Stepwise changes to a nanobody against the ribonuclease VapC

The target was ribonuclease VapC from an unclassified Brevundimonas, with this sequence: MFLLDTNAISEPKRARPDPVVVRWLNDQLLSDLYLSVITVGELRRGIVRLEPSRRRDDLDYWLAELILRFDERILPIDLGVTERWASLAEAQRAAGQASEMADEMIAATAHVHGLTIVTRNTRHFEHTGCRVLSPWSA

The starting design was a nanobody (VHH) of 117 residues: QVQLQESGGGLVQPGGSLRLSCAASGSIFGWDTVGWYRQAPGKQREPVAISKALFSPEYAEPVKGRFTISRDNAQNKVYLQMNSLKPEDTAVYYCWLRRFGSPRSSWGQGTQVTVSS

How this nanobody sat on the target was uncertain, because the prediction gave it no reliable placement. All structures and outcomes described here were computed, and none has been tested in the laboratory. Residues are numbered sequentially along each chain, not by an antibody scheme. Each mutant was made from the current lead, meaning the best design up to that point, and compared with it.

1. R104Y, in the binder's CDR3 loop, came out level with the starting design in the prediction. A positive side chain gave way to a neutral aromatic one, but neither version could be placed reliably, so their contacts could not be compared. The swap was not kept.

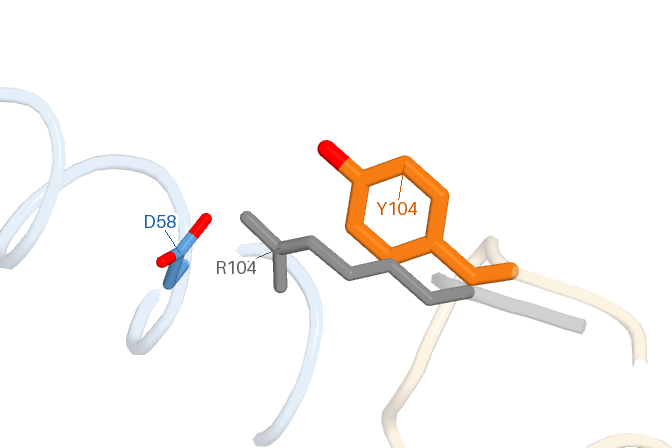
R104Y near target Asp58, with the old side chain in gray, the new one in orange and the target in blue. Each close-up shows one of several predicted models, with close polar atoms joined by dashes; some don't hold up in repeat predictions, and the text doesn't count them.

2. G101S, also in CDR3, was expected to reduce affinity and was dropped. Serine allows fewer backbone shapes than glycine, which may have mattered to the loop, although both placements were too uncertain to show it.

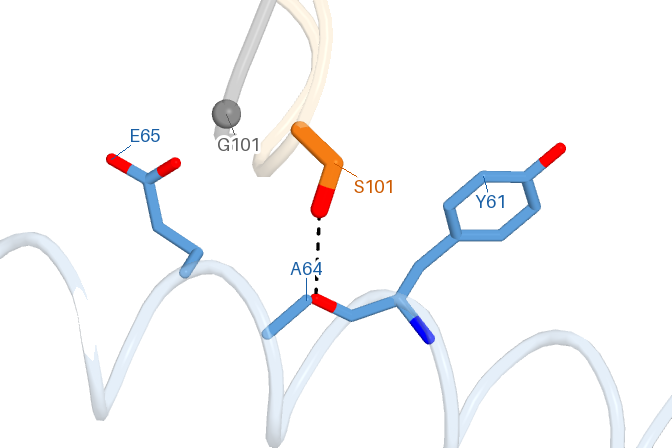
G101S with target Tyr61, Ala64 and Glu65, the old binder laid onto the new pose.

3. The CDR1 swap W31I came out behind in the prediction. It traded a broad indole ring for a smaller, branched side chain. Lost hydrophobic surface was a possible cause, but there were no dependable contacts to check. Binder Trp31 stayed.

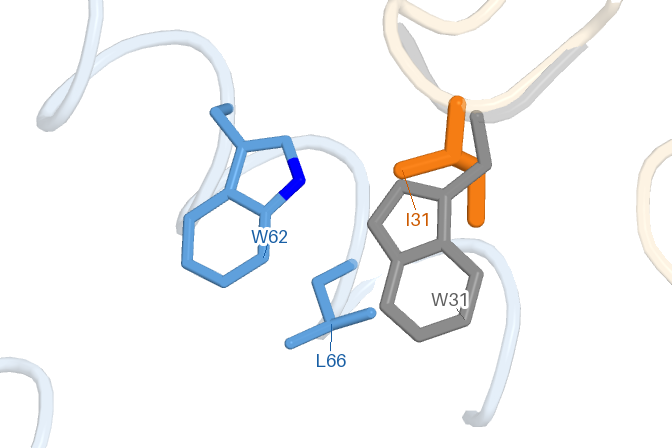
W31I with target Trp62 and Leu66, the old binder laid onto the new pose.

4. With P103G in CDR3, predicted affinity fell, and the starting design remained the current lead. Proline restrains a backbone and glycine frees it, so the loop may have become too mobile. The binder's position on the target was still unresolved.

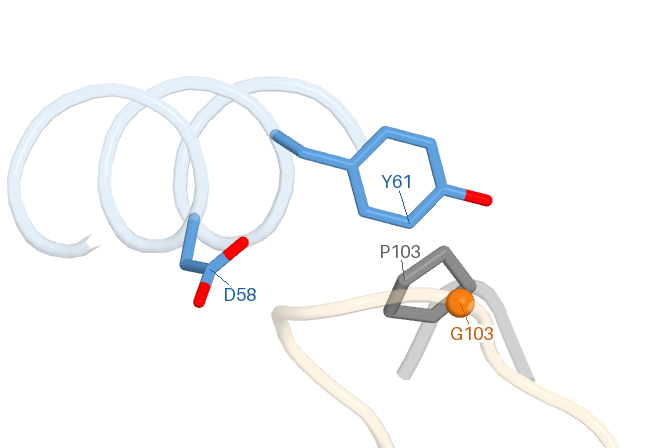
P103G beside target Asp58 and Tyr61.

5. I28L, in CDR1, came out ahead in the prediction and became the current lead. The binder now took up a definite position, yet its Leu28 made no consistent contact with the target, so direct packing did not explain the gain. Moving the side chain's branch point away from the backbone may have helped the loop settle.

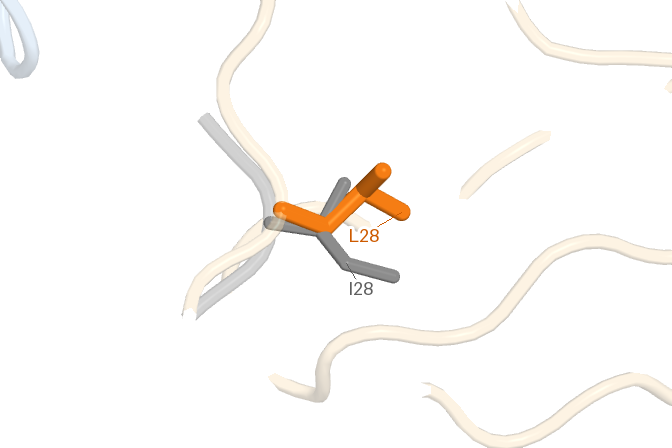
I28L, with no target residue close enough to be drawn.

6. A mutant combining F29S and T33P in CDR1 with F100Y in CDR3 was expected to reduce affinity greatly. In the current lead, binder Phe29 rested against target Asn26, binder Thr33 grazed target Arg69, and binder Phe100 lay against Glu65, Leu66 and Arg69 on a target helix. The mutant had no reliable placement and was discarded. Removing a ring, constraining the backbone or adding a hydroxyl could each have contributed, but the effects could not be separated.

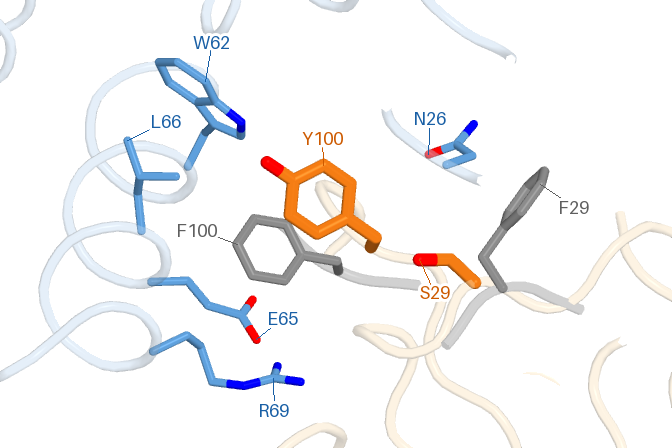
F100Y and F29S laid onto the earlier design's pose, with target Asn26, Trp62, Glu65, Leu66 and Arg69.

7. R99E, a charge reversal in CDR3, was expected to enhance affinity and was carried forward. Both the old and new residues only brushed target Glu65, and the contacts changed in CDR1 instead. Binder Leu28 now nestled against target Pro12, Leu25 and Asn26, while binder Phe29 gave up its packing against that asparagine. The benefit therefore seemed indirect, perhaps a shift that brought the leucine onto a largely hydrophobic patch.

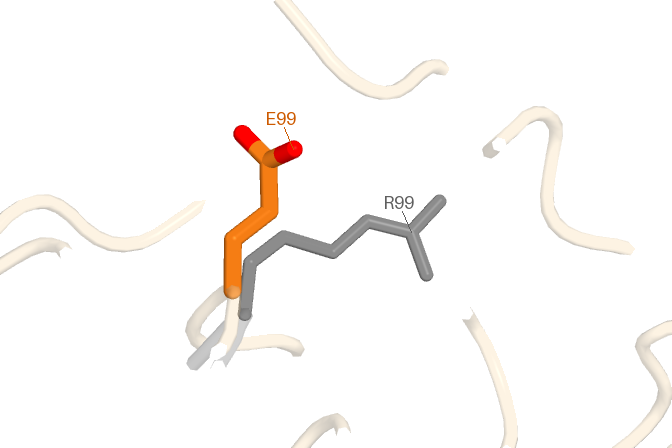
R99E, with no target residue near enough to appear.

8. G101A in CDR3 came out far behind in the prediction and was dropped. The backbone of binder Gly101 had formed a hydrogen bond with target Glu65, whereas the alanine mutant could not be placed with confidence. That one methyl group cost so much suggested either very little room or a backbone turn that needed glycine.

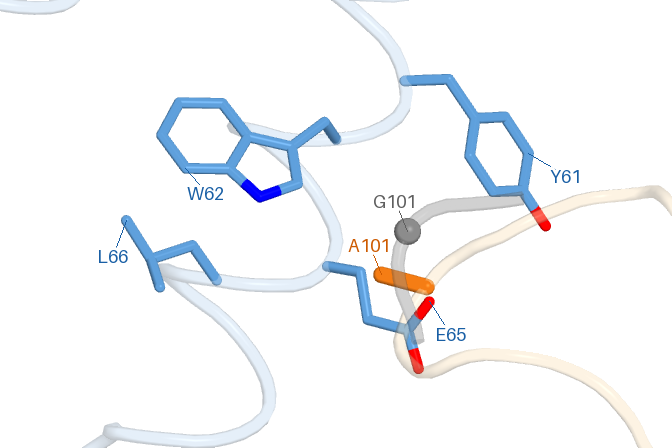
G101A laid onto the earlier design's pose, with target Tyr61, Trp62, Glu65 and Leu66.

9. At the same position, G101Q was expected to reduce affinity sharply. Binder Gln101 lost the hydrogen bond to target Glu65, instead lying against target Pro12 and Lys13 and making a backbone hydrogen bond to the lysine. Binder Arg98 lost its salt bridge with target Glu65. It also moved clear of the like-charged target Arg69, to which binder Thr33 gained a hydrogen bond, but these changes evidently did not compensate. As with serine and alanine, a side chain here seemed to disturb the loop's fit, and glycine stayed.

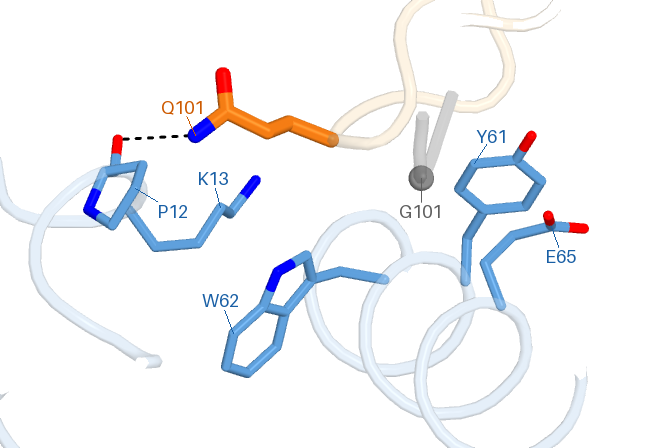
G101Q with target Pro12, Lys13, Tyr61, Trp62 and Glu65.

10. The CDR2 swap L54R left predicted affinity about unchanged and was not adopted. Binder Leu54 had leaned on target Leu30 and Ser31. The arginine instead formed a salt bridge with target Glu72 while approaching the positive target Arg73, and the backbone of binder Ala74 gained a hydrogen bond to target Arg23. The new polar contacts may have been offset by charge repulsion and lost packing.

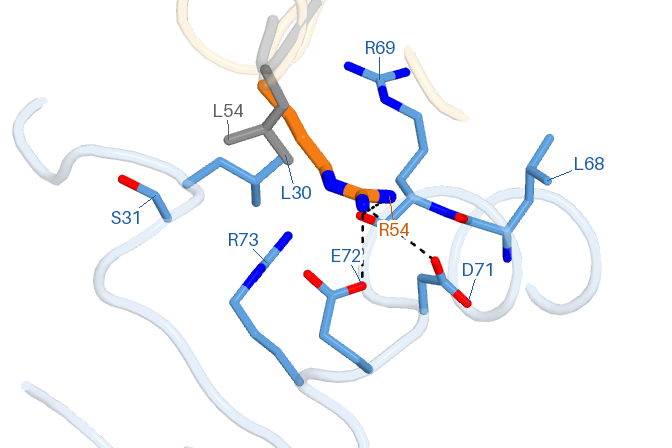
L54R among target Leu30, Ser31, Arg69, Glu72 and Arg73.

11. F100L in CDR3 fell far behind the current lead in the prediction. The ring of binder Phe100 had spanned target Trp62, Glu65, Leu66 and Arg69, and with leucine the binder's position became uncertain. Leucine is hydrophobic too, so this helix face probably called for the breadth of a flat ring. Phenylalanine was retained.

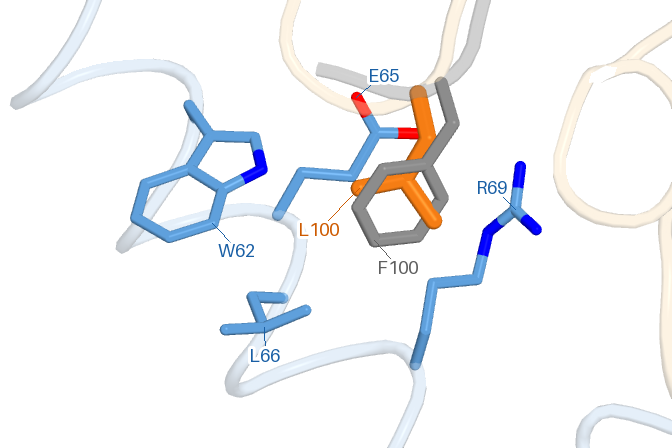
F100L with target Trp62, Glu65, Leu66 and Arg69.

12. For F29W in CDR1, a large reduction in affinity was predicted. Binder Phe29 had made a backbone hydrogen bond to target Asn26, whereas the tryptophan pressed against target Pro12 and Asn26 without that bond. Binder Leu28 lost its packing with target Pro12 and Leu25, as did binder Lys52 with target Arg69. The larger ring appeared to crowd its neighbor off the hydrophobic patch, and the mutant was set aside.

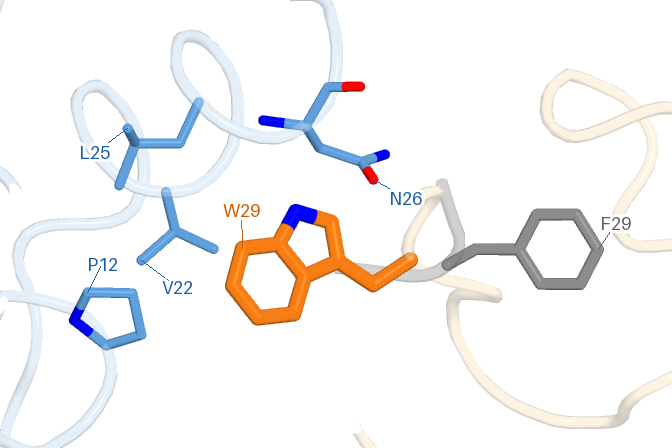
F29W with target Pro12, Val22, Leu25 and Asn26.

13. W31F, also in CDR1, was expected to reduce affinity greatly and was not kept. Binder Trp31 had sat among the hydrophobic target residues Ile9, Leu30, Leu33 and Phe70, but the mutant had no dependable placement. Together with the earlier isoleucine result, this suggested that the pocket needed the full indole, with its greater size and its ability to donate a hydrogen bond.

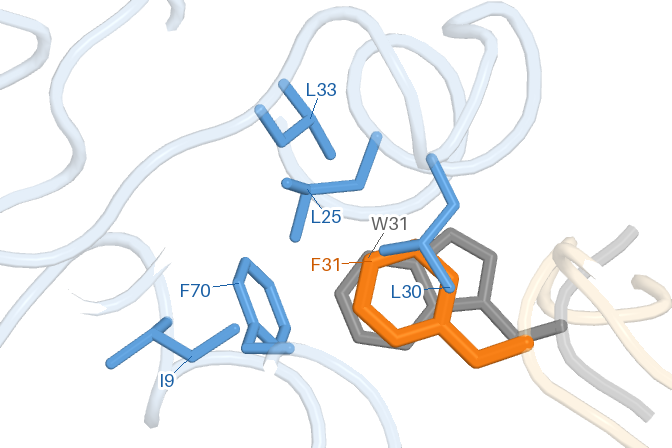
W31F with target Ile9, Leu25, Leu30, Leu33 and Phe70.

14. G30N in CDR1, together with L54F and F55Y in CDR2, came out ahead in the prediction, and all three swaps entered the current lead. Binder Asn30 kept glycine's backbone hydrogen bond to target Asn26, packed against that residue, and added hydrogen bonds to the backbone of target Asn26 and Gln28. Binder Phe54 lay against target Leu30, Arg69 and Arg73, where leucine had met Leu30 and Ser31. Binder Tyr55 rested on target Arg69, where phenylalanine had made no lasting contact, while binder Lys52 lost its packing there. Asparagine pairs well with exposed backbone and aromatic rings lie well against arginine, so either could have helped, but no single swap could be credited.

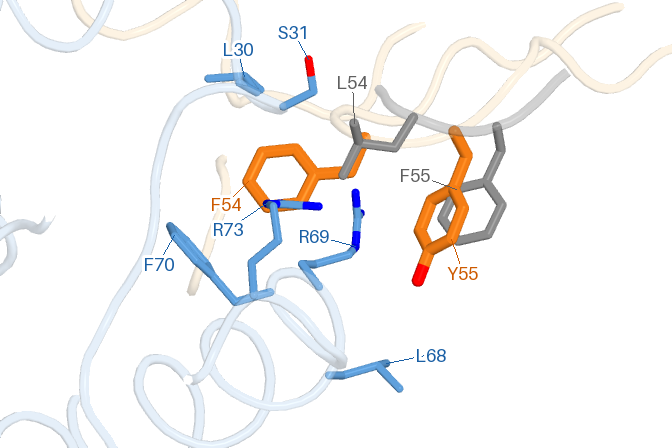
L54F and F55Y with target Leu30, Ser31, Arg69, Phe70 and Arg73.

15. S102G in CDR3 was expected to reduce affinity, so serine stayed. Both residues made only glancing contact with target Tyr61 and Glu65, which left the result unexplained by the interface. A second glycine beside binder Gly101 may have loosened the loop.

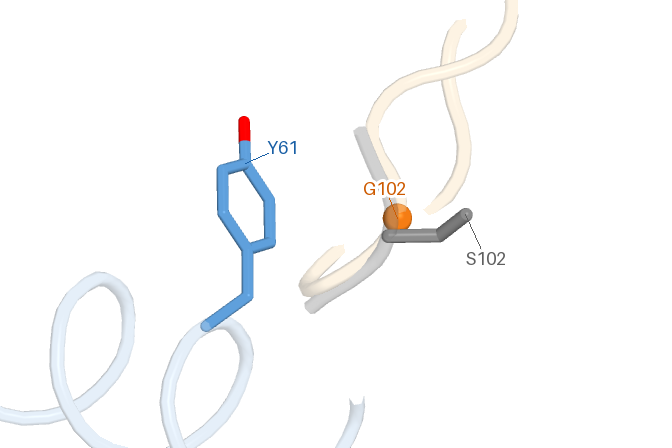
S102G beside target Tyr61.

16. The CDR1 swap T33D was expected to enhance affinity, and this mutant became the current lead. Binder Thr33 had formed a hydrogen bond with target Arg69, and aspartate turned it into a salt bridge. That attraction apparently outweighed two costs: the new negative charge lay near target Glu65, and binder Phe54 no longer packed against target Arg73.

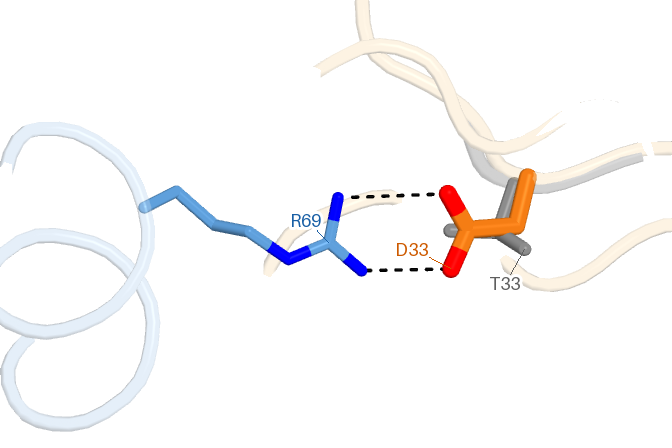
T33D beside target Arg69.

17. Combining F29M in CDR1 with F100S and G101N in CDR3 put the mutant far behind in the prediction. In the current lead, the backbones of binder Phe29 and Gly101 made hydrogen bonds to target Asn26 and Glu65, respectively, and binder Phe100 covered target Trp62, Glu65, Leu66 and Arg69. The mutant could not be positioned reliably and was discarded. Earlier single swaps made the two CDR3 changes likely causes, although their shares could not be told apart from that of F29M.

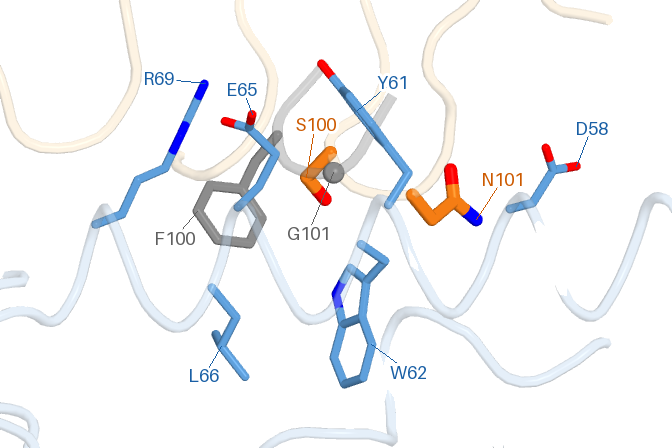
G101N and F100S with target Asp58, Tyr61, Trp62, Glu65, Leu66 and Arg69.

The best design overall was mutant 16, which carried I28L, G30N, T33D, L54F, F55Y and R99E. It came out far ahead of the starting design in the prediction, and its interface was modelled with confidence.

Its sequence was: QVQLQESGGGLVQPGGSLRLSCAASGSLFNWDDVGWYRQAPGKQREPVAISKAFYSPEYAEPVKGRFTISRDNAQNKVYLQMNSLKPEDTAVYYCWLREFGSPRSSWGQGTQVTVSS

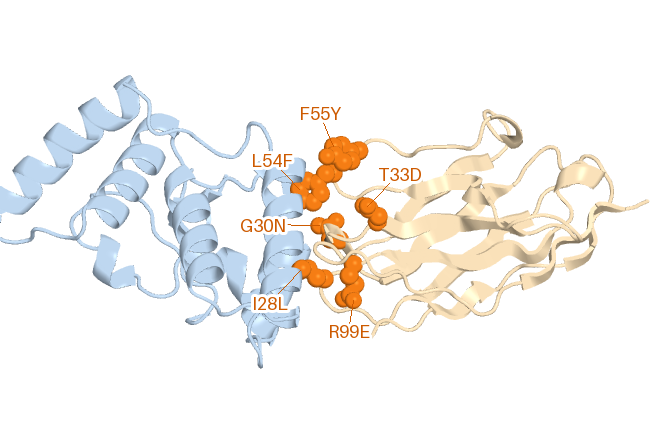
The whole final complex, with the target in pale blue, the binder in pale orange and the side chains that differ from the start as orange spheres.

Against this target, the predictions favored a binder whose CDR1 combined hydrophobic anchors with hydrogen bonds. Binder Trp31 filled the pocket formed by target Ile9, Leu25, Leu30, Leu33 and Phe70 and made a hydrogen bond to the Leu25 backbone. Binder Leu28 covered target Pro12, Val22, Leu25 and Asn26. Between these anchors, the binder's Phe29 backbone and Asn30 bonded to target Asn26, with Asn30 also reaching the backbone of target Gln28.

Along the target helix bearing Glu65 and Arg69, the predictions favored a phenylalanine at binder position 100 for packing, a glycine at 101 for the backbone bond to Glu65, and a proline at 103 against target Tyr61. Charges were paired, with binder Asp33, Arg98 and Arg104 forming salt bridges to target Arg69, Glu65 and Asp58, respectively, although each also lay near a like charge. Aromatic residues at binder positions 54 and 55 suited target Arg69, but were tested only alongside Asn30. Glutamate was preferred to arginine at binder position 99 despite making little contact.

The changes to avoid, according to the predictions, were shrinking binder Trp31 or Phe100, adding a side chain at Gly101, enlarging Phe29 to tryptophan, and putting glycine in place of Ser102 or Pro103.